The target is an SRPBCC family protein from Bacteroidota. Its site combines a helical stretch bearing two glutamates with neighbouring, largely nonpolar loops, and the binder is a 112-residue nanobody.

Target sequence: MRKSTTQTISISVQYDMVFEYISNPLTQKEWAINFIKDVKKVDNSFIAITPFGEIPLAFKSDKEMGIIDIILGGGEPIPTRLIKNNGGCEYVFTLFQPKEMPDSVWENEGIPGLIEELKALKSILERK

Starting nanobody: EVQLVESGGGLVQAGGSLRLSCVASGIDFRSKRIAWYRQPPGNERDWVATISIVGTRYADSVKGRFTVSRDNAKNTLYLQMNSLEPEDTATYYCWDFARMIWGQGTLVTVSS

Co-folded model of the target and the binder:
Amino acid sequence: MRKSTTQTISISVQYDMVFEYISNPLTQKEWAINFIKDVKKVDNSFIAITPFGEIPLAFKSDKEMGIIDIILGGGEPIPTRLIKNNGGCEYVFTLFQPKEMPDSVWENEGIPGLIEELKALKSILERK
Amino acid sequence: EVQLVESGGGLVQAGGSLRLSCVASGIDFRSKRIAWYRQPPGNERDWVATISIVGTRYADSVKGRFTVSRDNAKNTLYLQMNSLEPEDTATYYCWDFARMIWGQGTLVTVSS
């Protein structure tokens, strides 16, 4: 069974604004700060610019159900959910340890890195 | 090919200081999250320190003695190690989180 972490963060911004921001592939570079350098649109698809080169980026989302699945390189969806909470929302992010990532790196970089990215997301959205 | 090259290791007496460097060869080193780890003889790699866009973090065993920094103009990550103890003896590695690569390591030996 793969190690995983589920992190949540409360965002004091209305649901529609948060959903539109997170589900937009072009905004990922603003908060997914540990990996994505840029995102560009090529025809009808998106490409993430990463230290490994250009990787396909896609989203599978449903605004009514609060689904925002992030798909990098055609791999398994990274499941995230947005949950309405009165005038704000709760963002839920489940990340699985990559097969090649050592446990010490997962514990000291993977998990804390996700927490930092979610805090950046909150900070960006709440400043608007 | 991307390579991380550590340097600055050596033999030092307890209480002494060393400064380690990690240089990325062949590409832009400006990764947003990069770290130092160490592997004591016969043991697993342990986390030492991380520098990221939000700041620096340190393992409890090195807080107050070690300082991580970087010079983006030189594509270099540094680890300033002060008040060295024999238990700091290890091979020190840098790690680029986004690329998931290690450097080759530099040996630090702290004699009592």

All structures and outcomes here are computed predictions of binding, not measurements. Residues are numbered sequentially along each chain, not by an antibody scheme.

Initially, the nanobody's CDR1 and CDR2 loops meet the target's helical Glu109 and Glu116, framework aromatics rest against target Val105 and Asn108, and CDR3 reaches the target loops around Pro51 and Met101. Each round makes replacements in the parent, the best design so far.

Round 1. What does I53N in CDR2 do?

Result: Predicted affinity is essentially unchanged, and the parent stays. Binder Ile53 rests on target Ile33, which asparagine only grazes, and binder Ser52 loses its hydrogen bond to target Glu116. The contacts do not explain why these losses are tolerated.

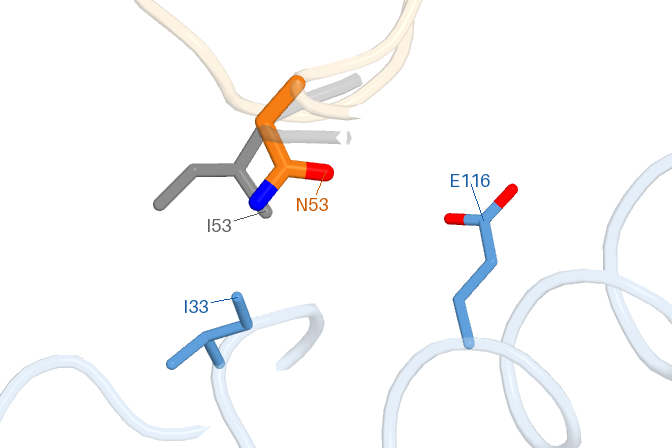
I53N near target Ile33 and Glu116, with the old side chain gray, the new one orange and target residues blue. Each close-up shows one of several predicted models, with close polar atoms joined by dashes; some don't hold up in repeat predictions, and the text doesn't count them.

Round 2. How do R33F and A35L in CDR1 fare?

Result: Predicted affinity falls sharply, and no reliable pose emerges. Binder Arg33 forms salt bridges with target Glu109 and Glu116, which phenylalanine cannot do. Leucine may also crowd target Glu109, which binder Ala35 just brushes.

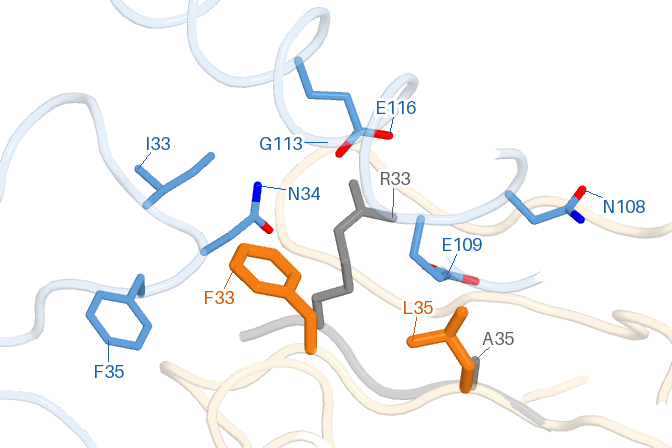
R33F and A35L overlaid on the parent's pose, near target Asn34, Glu109 and Glu116.

Round 3. What happens with R33K, T50R and A98G, one in each CDR?

Result: The variant badly underperforms in silico and cannot be placed with confidence. Lysine keeps the charge of binder Arg33 but lacks its broad hydrogen-bonding head. The hydrogen bond from binder Thr50 to target Glu109 and the contact of binder Ala98 with target Pro51 are also at stake, so the cause is unresolved.

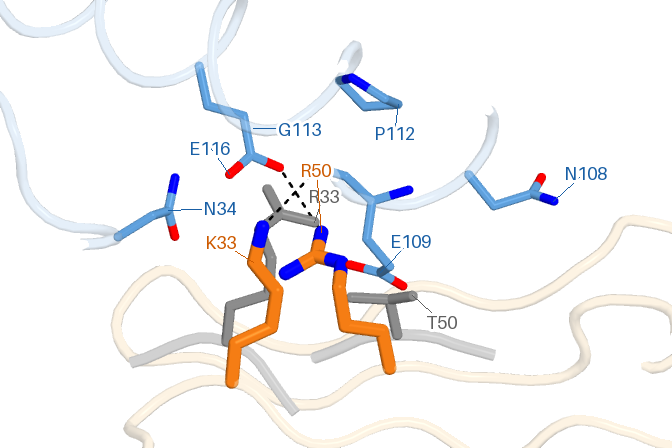
R33K and T50R beside target Asn108, Glu109 and Glu116.

Round 4. What follows from S52V in CDR2?

Result: Predicted affinity is much lower, with no dependable pose. The hydroxyl of binder Ser52 hydrogen-bonds to target Glu116. Valine probably fails by putting a branched, nonpolar group against that carboxylate.

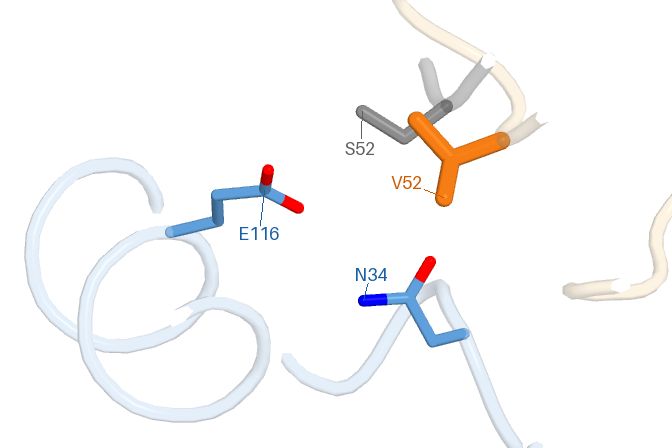
S52V with target Asn34 and Glu116.

Round 5. What about A35G in CDR1 with F97H in CDR3?

Result: The modelled interface improves, and both replacements enter the parent. Binder Phe97 touches target Asn34, Met101, Val105, Glu109 and Gly110, whereas histidine settles against Glu109. Binder Gly35, like alanine, only skims that glutamate.

Binder Tyr37 takes over from Trp47 in hydrogen-bonding to target Glu109, while binder Arg33 gains a hydrogen bond to the target's Asn108 backbone and contact with its Pro112. Smaller residues may allow a better fit around the helix, but neither replacement is tested alone.

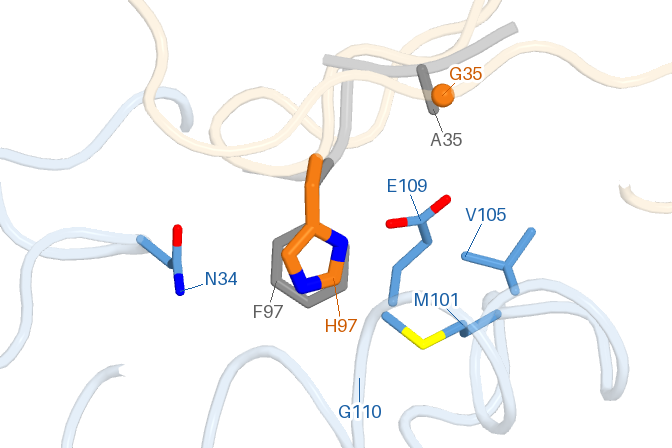
F97H and A35G among target Asn34, Met101, Val105 and Glu109.

Round 6. How does S52R behave alongside A98Q and M100E in CDR3?

Result: Predicted affinity falls steeply, leaving the pose uncertain. Arginine may be too long for the spot where binder Ser52 meets target Glu116. Glutamine adds bulk near the target loops, and glutamate puts a negative charge where binder Met100 lies against target Phe52 and Met101. Any of these could contribute.

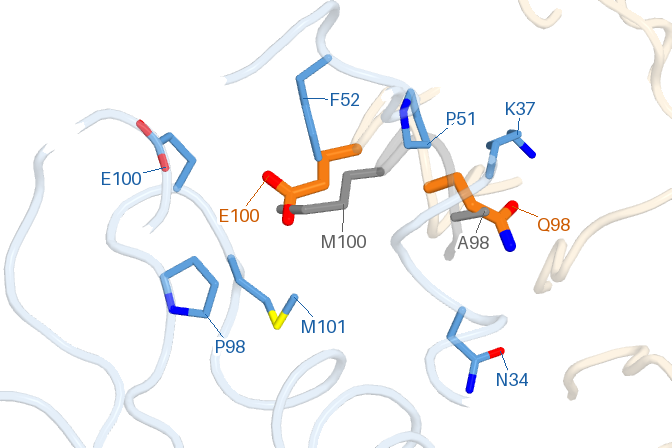
M100E and A98Q near target Asn34, Pro51, Phe52 and Met101.

Round 7. What is the effect of V54S in CDR2?

Result: Predicted affinity rises, and Ser54 is carried forward. Valine merely leans on target Glu116. Serine keeps that contact and adds hydrogen bonds from both its side chain and its backbone, which likely suit the carboxylate better.

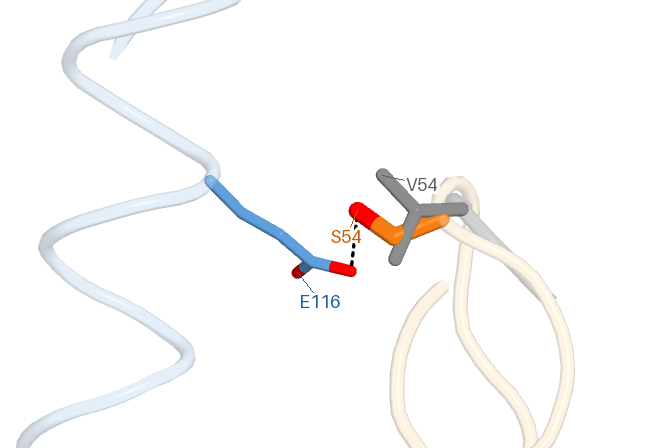
V54S beside target Glu116.

Round 8. What do R33G and I53L do together?

Result: The modelled interface deteriorates severely. Glycine gives up the salt bridges to target Glu109 and Glu116, while binder Leu53 keeps contact with target Ile33 but loses Glu116. A new salt bridge from binder Arg57 to target Glu109 apparently cannot compensate.

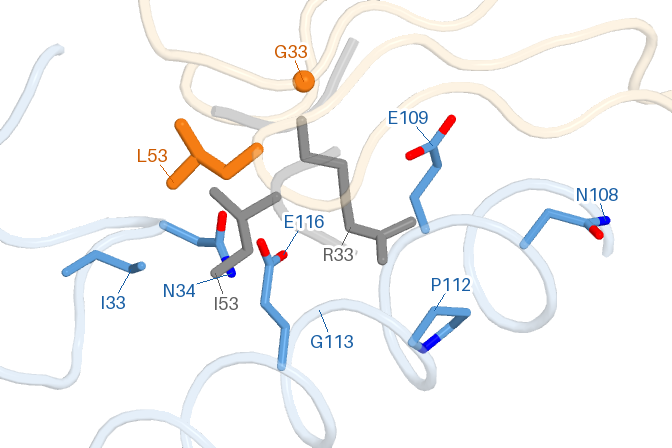
R33G and I53L with target Ile33, Glu109 and Glu116.

Round 9. How does S52E fare with R99S in CDR3?

Result: Predicted affinity is lower. Binder Glu52 sits close to target Glu116, and binder Ser54 loses its hydrogen bonds to that residue, plausibly through charge repulsion. Binder Ser99 also retains little of arginine's contact with target Pro51.

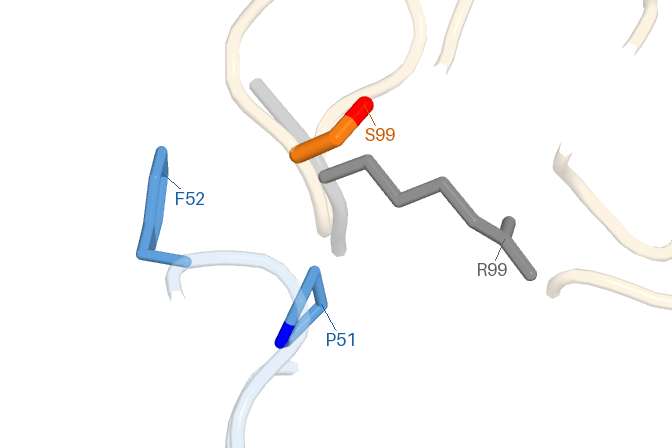
R99S near target Pro51 and Phe52.

Round 10. What does M100T do?

Result: The variant underperforms heavily in silico, with no trustworthy pose. Short, branched threonine probably cannot reach across target Phe52 and Met101 as the flexible methionine does.

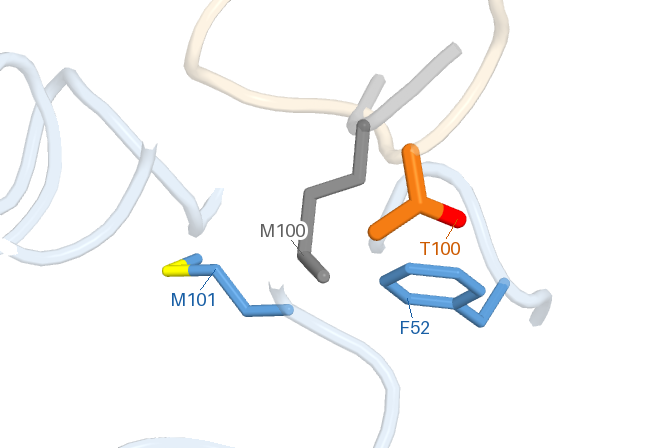
M100T overlaid on the parent's pose, beside target Phe52 and Met101.

Round 11. What comes of R33Y with S54D?

Result: Predicted affinity is far lower, and the binder finds no convincing placement. Tyrosine cannot form the salt bridges of binder Arg33, and aspartate replaces a hydrogen-bond donor to target Glu116 with a like charge. Both seem ill suited to this acidic patch.

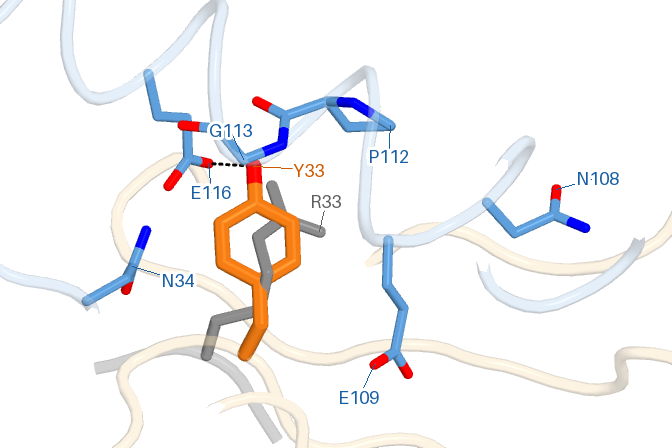
R33Y near target Glu109, Pro112 and Glu116.

Round 12. What happens with R57K in CDR2 and R99Y?

Result: Predicted affinity holds about level, so the parent is kept. Lysine loses the hydrogen bond from binder Arg57 to the target's Asn108 backbone, while tyrosine preserves contact with target Pro51. That bond appears dispensable, unless the two replacements offset each other.

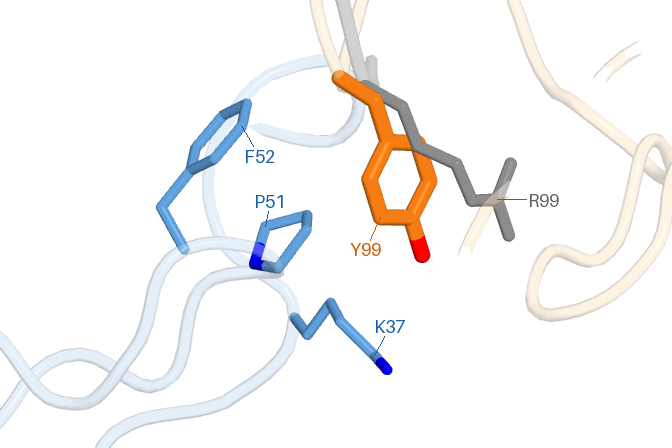
R99Y with target Lys37, Pro51 and Phe52.

Round 13. How do G35S and I53Y compare with the parent?

Result: The pair underperforms in silico. Binder Ser35 gains a hydrogen bond to target Glu109, and binder Tyr53 bonds to the target backbone at Glu116 and Glu117. However, binder Arg33 loses its packing against target Glu109 and Pro112, and the backbone of binder Arg45 loses its bond to target Ser104. The new bonds may come at the expense of the existing fit.

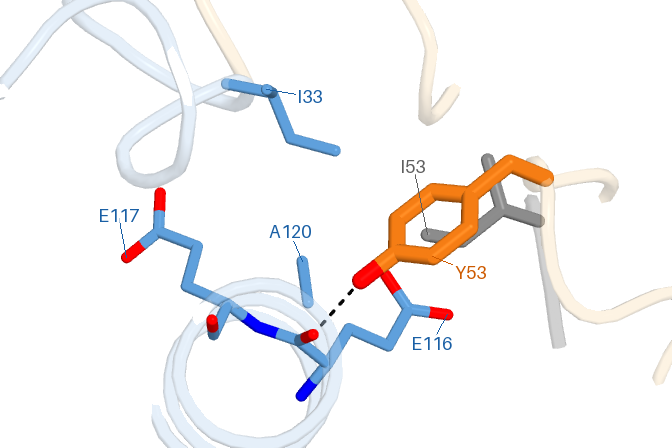
I53Y among target Ile33, Glu116, Glu117 and Ala120.

Round 14. What about R30S in CDR1, together with R33K and H97R?

Result: Predicted affinity falls a long way, and no pose is reliable. In the parent, binder Arg30 touches target Lys37, while binder Arg33 and His97 both meet target Glu109. Lysine at 33 again accompanies a large loss, hinting that charge is not enough, though it is never tested alone.

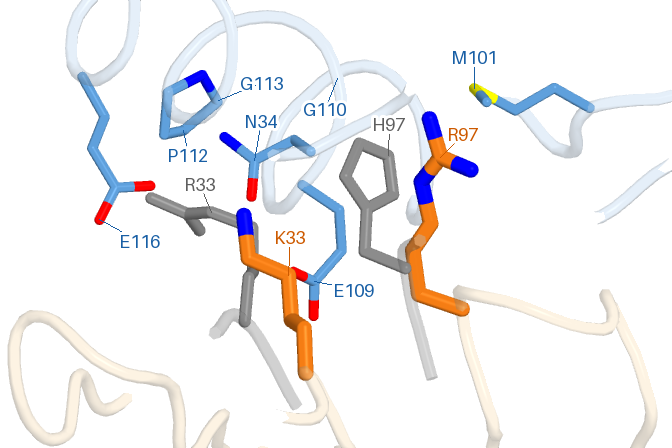
R33K and H97R near target Asn34, Glu109 and Glu116.

Round 15. What do R33N, S54N and A98H bring?

Result: The modelled interface deteriorates greatly. Binder Asn33 and His98 both hydrogen-bond to target Asn34, and binder Asn54 keeps a side-chain bond to target Glu116. These probably cannot repay the loss of arginine's salt bridges and of the backbone bonds from binder positions 53 and 54 to that glutamate.

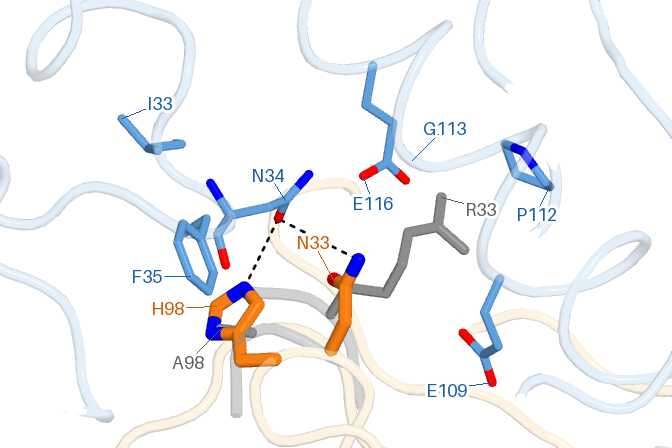
R33N and A98H with target Asn34, Glu109 and Glu116.

Round 16. What does R33S do on its own?

Result: Predicted affinity is much lower. Serine hydrogen-bonds to target Glu109 but is uncharged and no longer reaches Glu116, and binder Arg45 loses its backbone bond to target Ser104. This isolates the importance of binder Arg33, most likely as a bridge between the two glutamates.

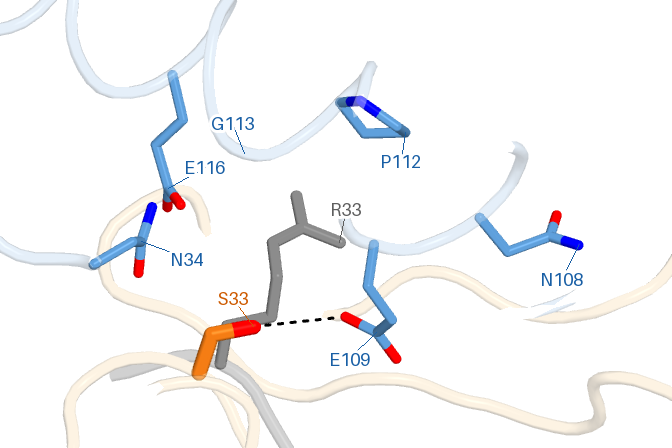
R33S beside target Asn108, Glu109, Pro112 and Glu116.

Round 17. How does I53N fare when paired with M100F?

Result: The variant underperforms by a wide margin in silico and lacks a credible pose. A rigid ring may fit poorly where binder Met100 meets target Phe52 and Met101. Although I53N is neutral in round 1, binder Ile53 now also contacts target Glu116, so either replacement could be responsible.

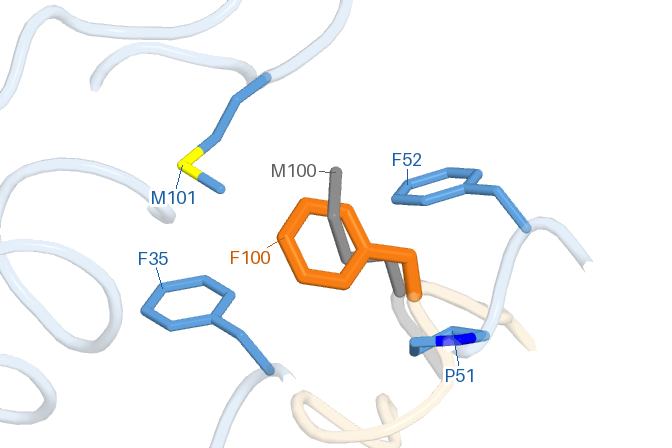
M100F near target Phe35, Pro51, Phe52 and Met101.

Round 18. What follows from K32P in CDR1 with R99Y and M100R?

Result: This variant outperforms the parent in silico, and all three replacements are kept. Binder Pro32 sits against target Ile33, which lysine hardly reaches, and binder Tyr99 contacts target Lys37 in place of Pro51. Binder Arg100 keeps contact with target Phe52 and adds a hydrogen bond to the target's Asn34 backbone, while binder Arg57 loses its bond to target Asn108. At position 100, arginine may offer methionine's flexible reach plus a polar tip, but no single replacement can be credited.

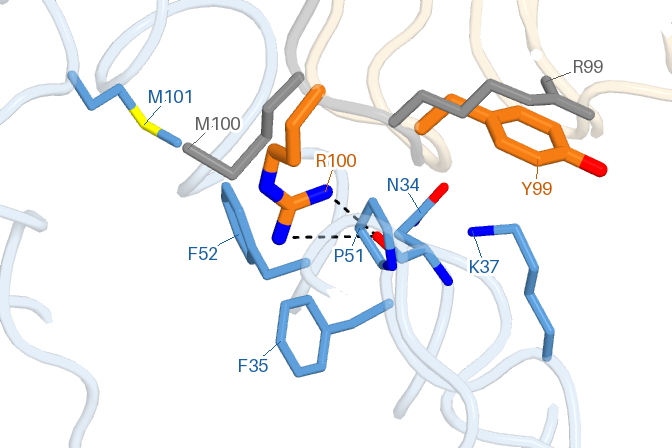
M100R and R99Y among target Asn34, Lys37, Pro51 and Phe52.

The best design overall carries K32P, A35G, V54S, F97H, R99Y and M100R. Its predicted affinity is far higher than the starting nanobody's, and its interface is modelled with confidence.

Final sequence: EVQLVESGGGLVQAGGSLRLSCVASGIDFRSPRIGWYRQPPGNERDWVATISISGTRYADSVKGRFTVSRDNAKNTLYLQMNSLEPEDTATYYCWDHAYRIWGQGTLVTVSS

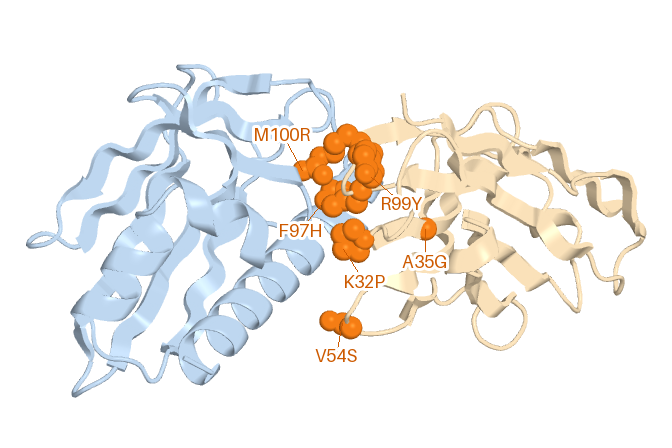
The final complex, with the target pale blue, the binder pale orange and side chains that differ from the start as orange spheres.

The predictions favor a binder that surrounds target Glu109 and Glu116 with positive charge and hydrogen-bond donors. Binder Arg33 spans both glutamates. The small hydroxyl side chains of binder Ser52 and Ser54 serve Glu116, while binder Tyr37, Thr50 and His97 gather around Glu109, with glycine nearby at 35.

Around this polar core, binder Trp95 and Trp102 cover target Val105, and binder Pro32 and Ile53 cover target Ile33. Beside target Phe52, the predictions favor a long, flexible methionine or arginine at binder position 100. They argue against replacing binder Arg33, shortening position 100 to threonine or putting valine at 52. Less directly, they also disfavor acidic side chains near target Glu116, and extra hydrogen bonds gained at the cost of the core contacts.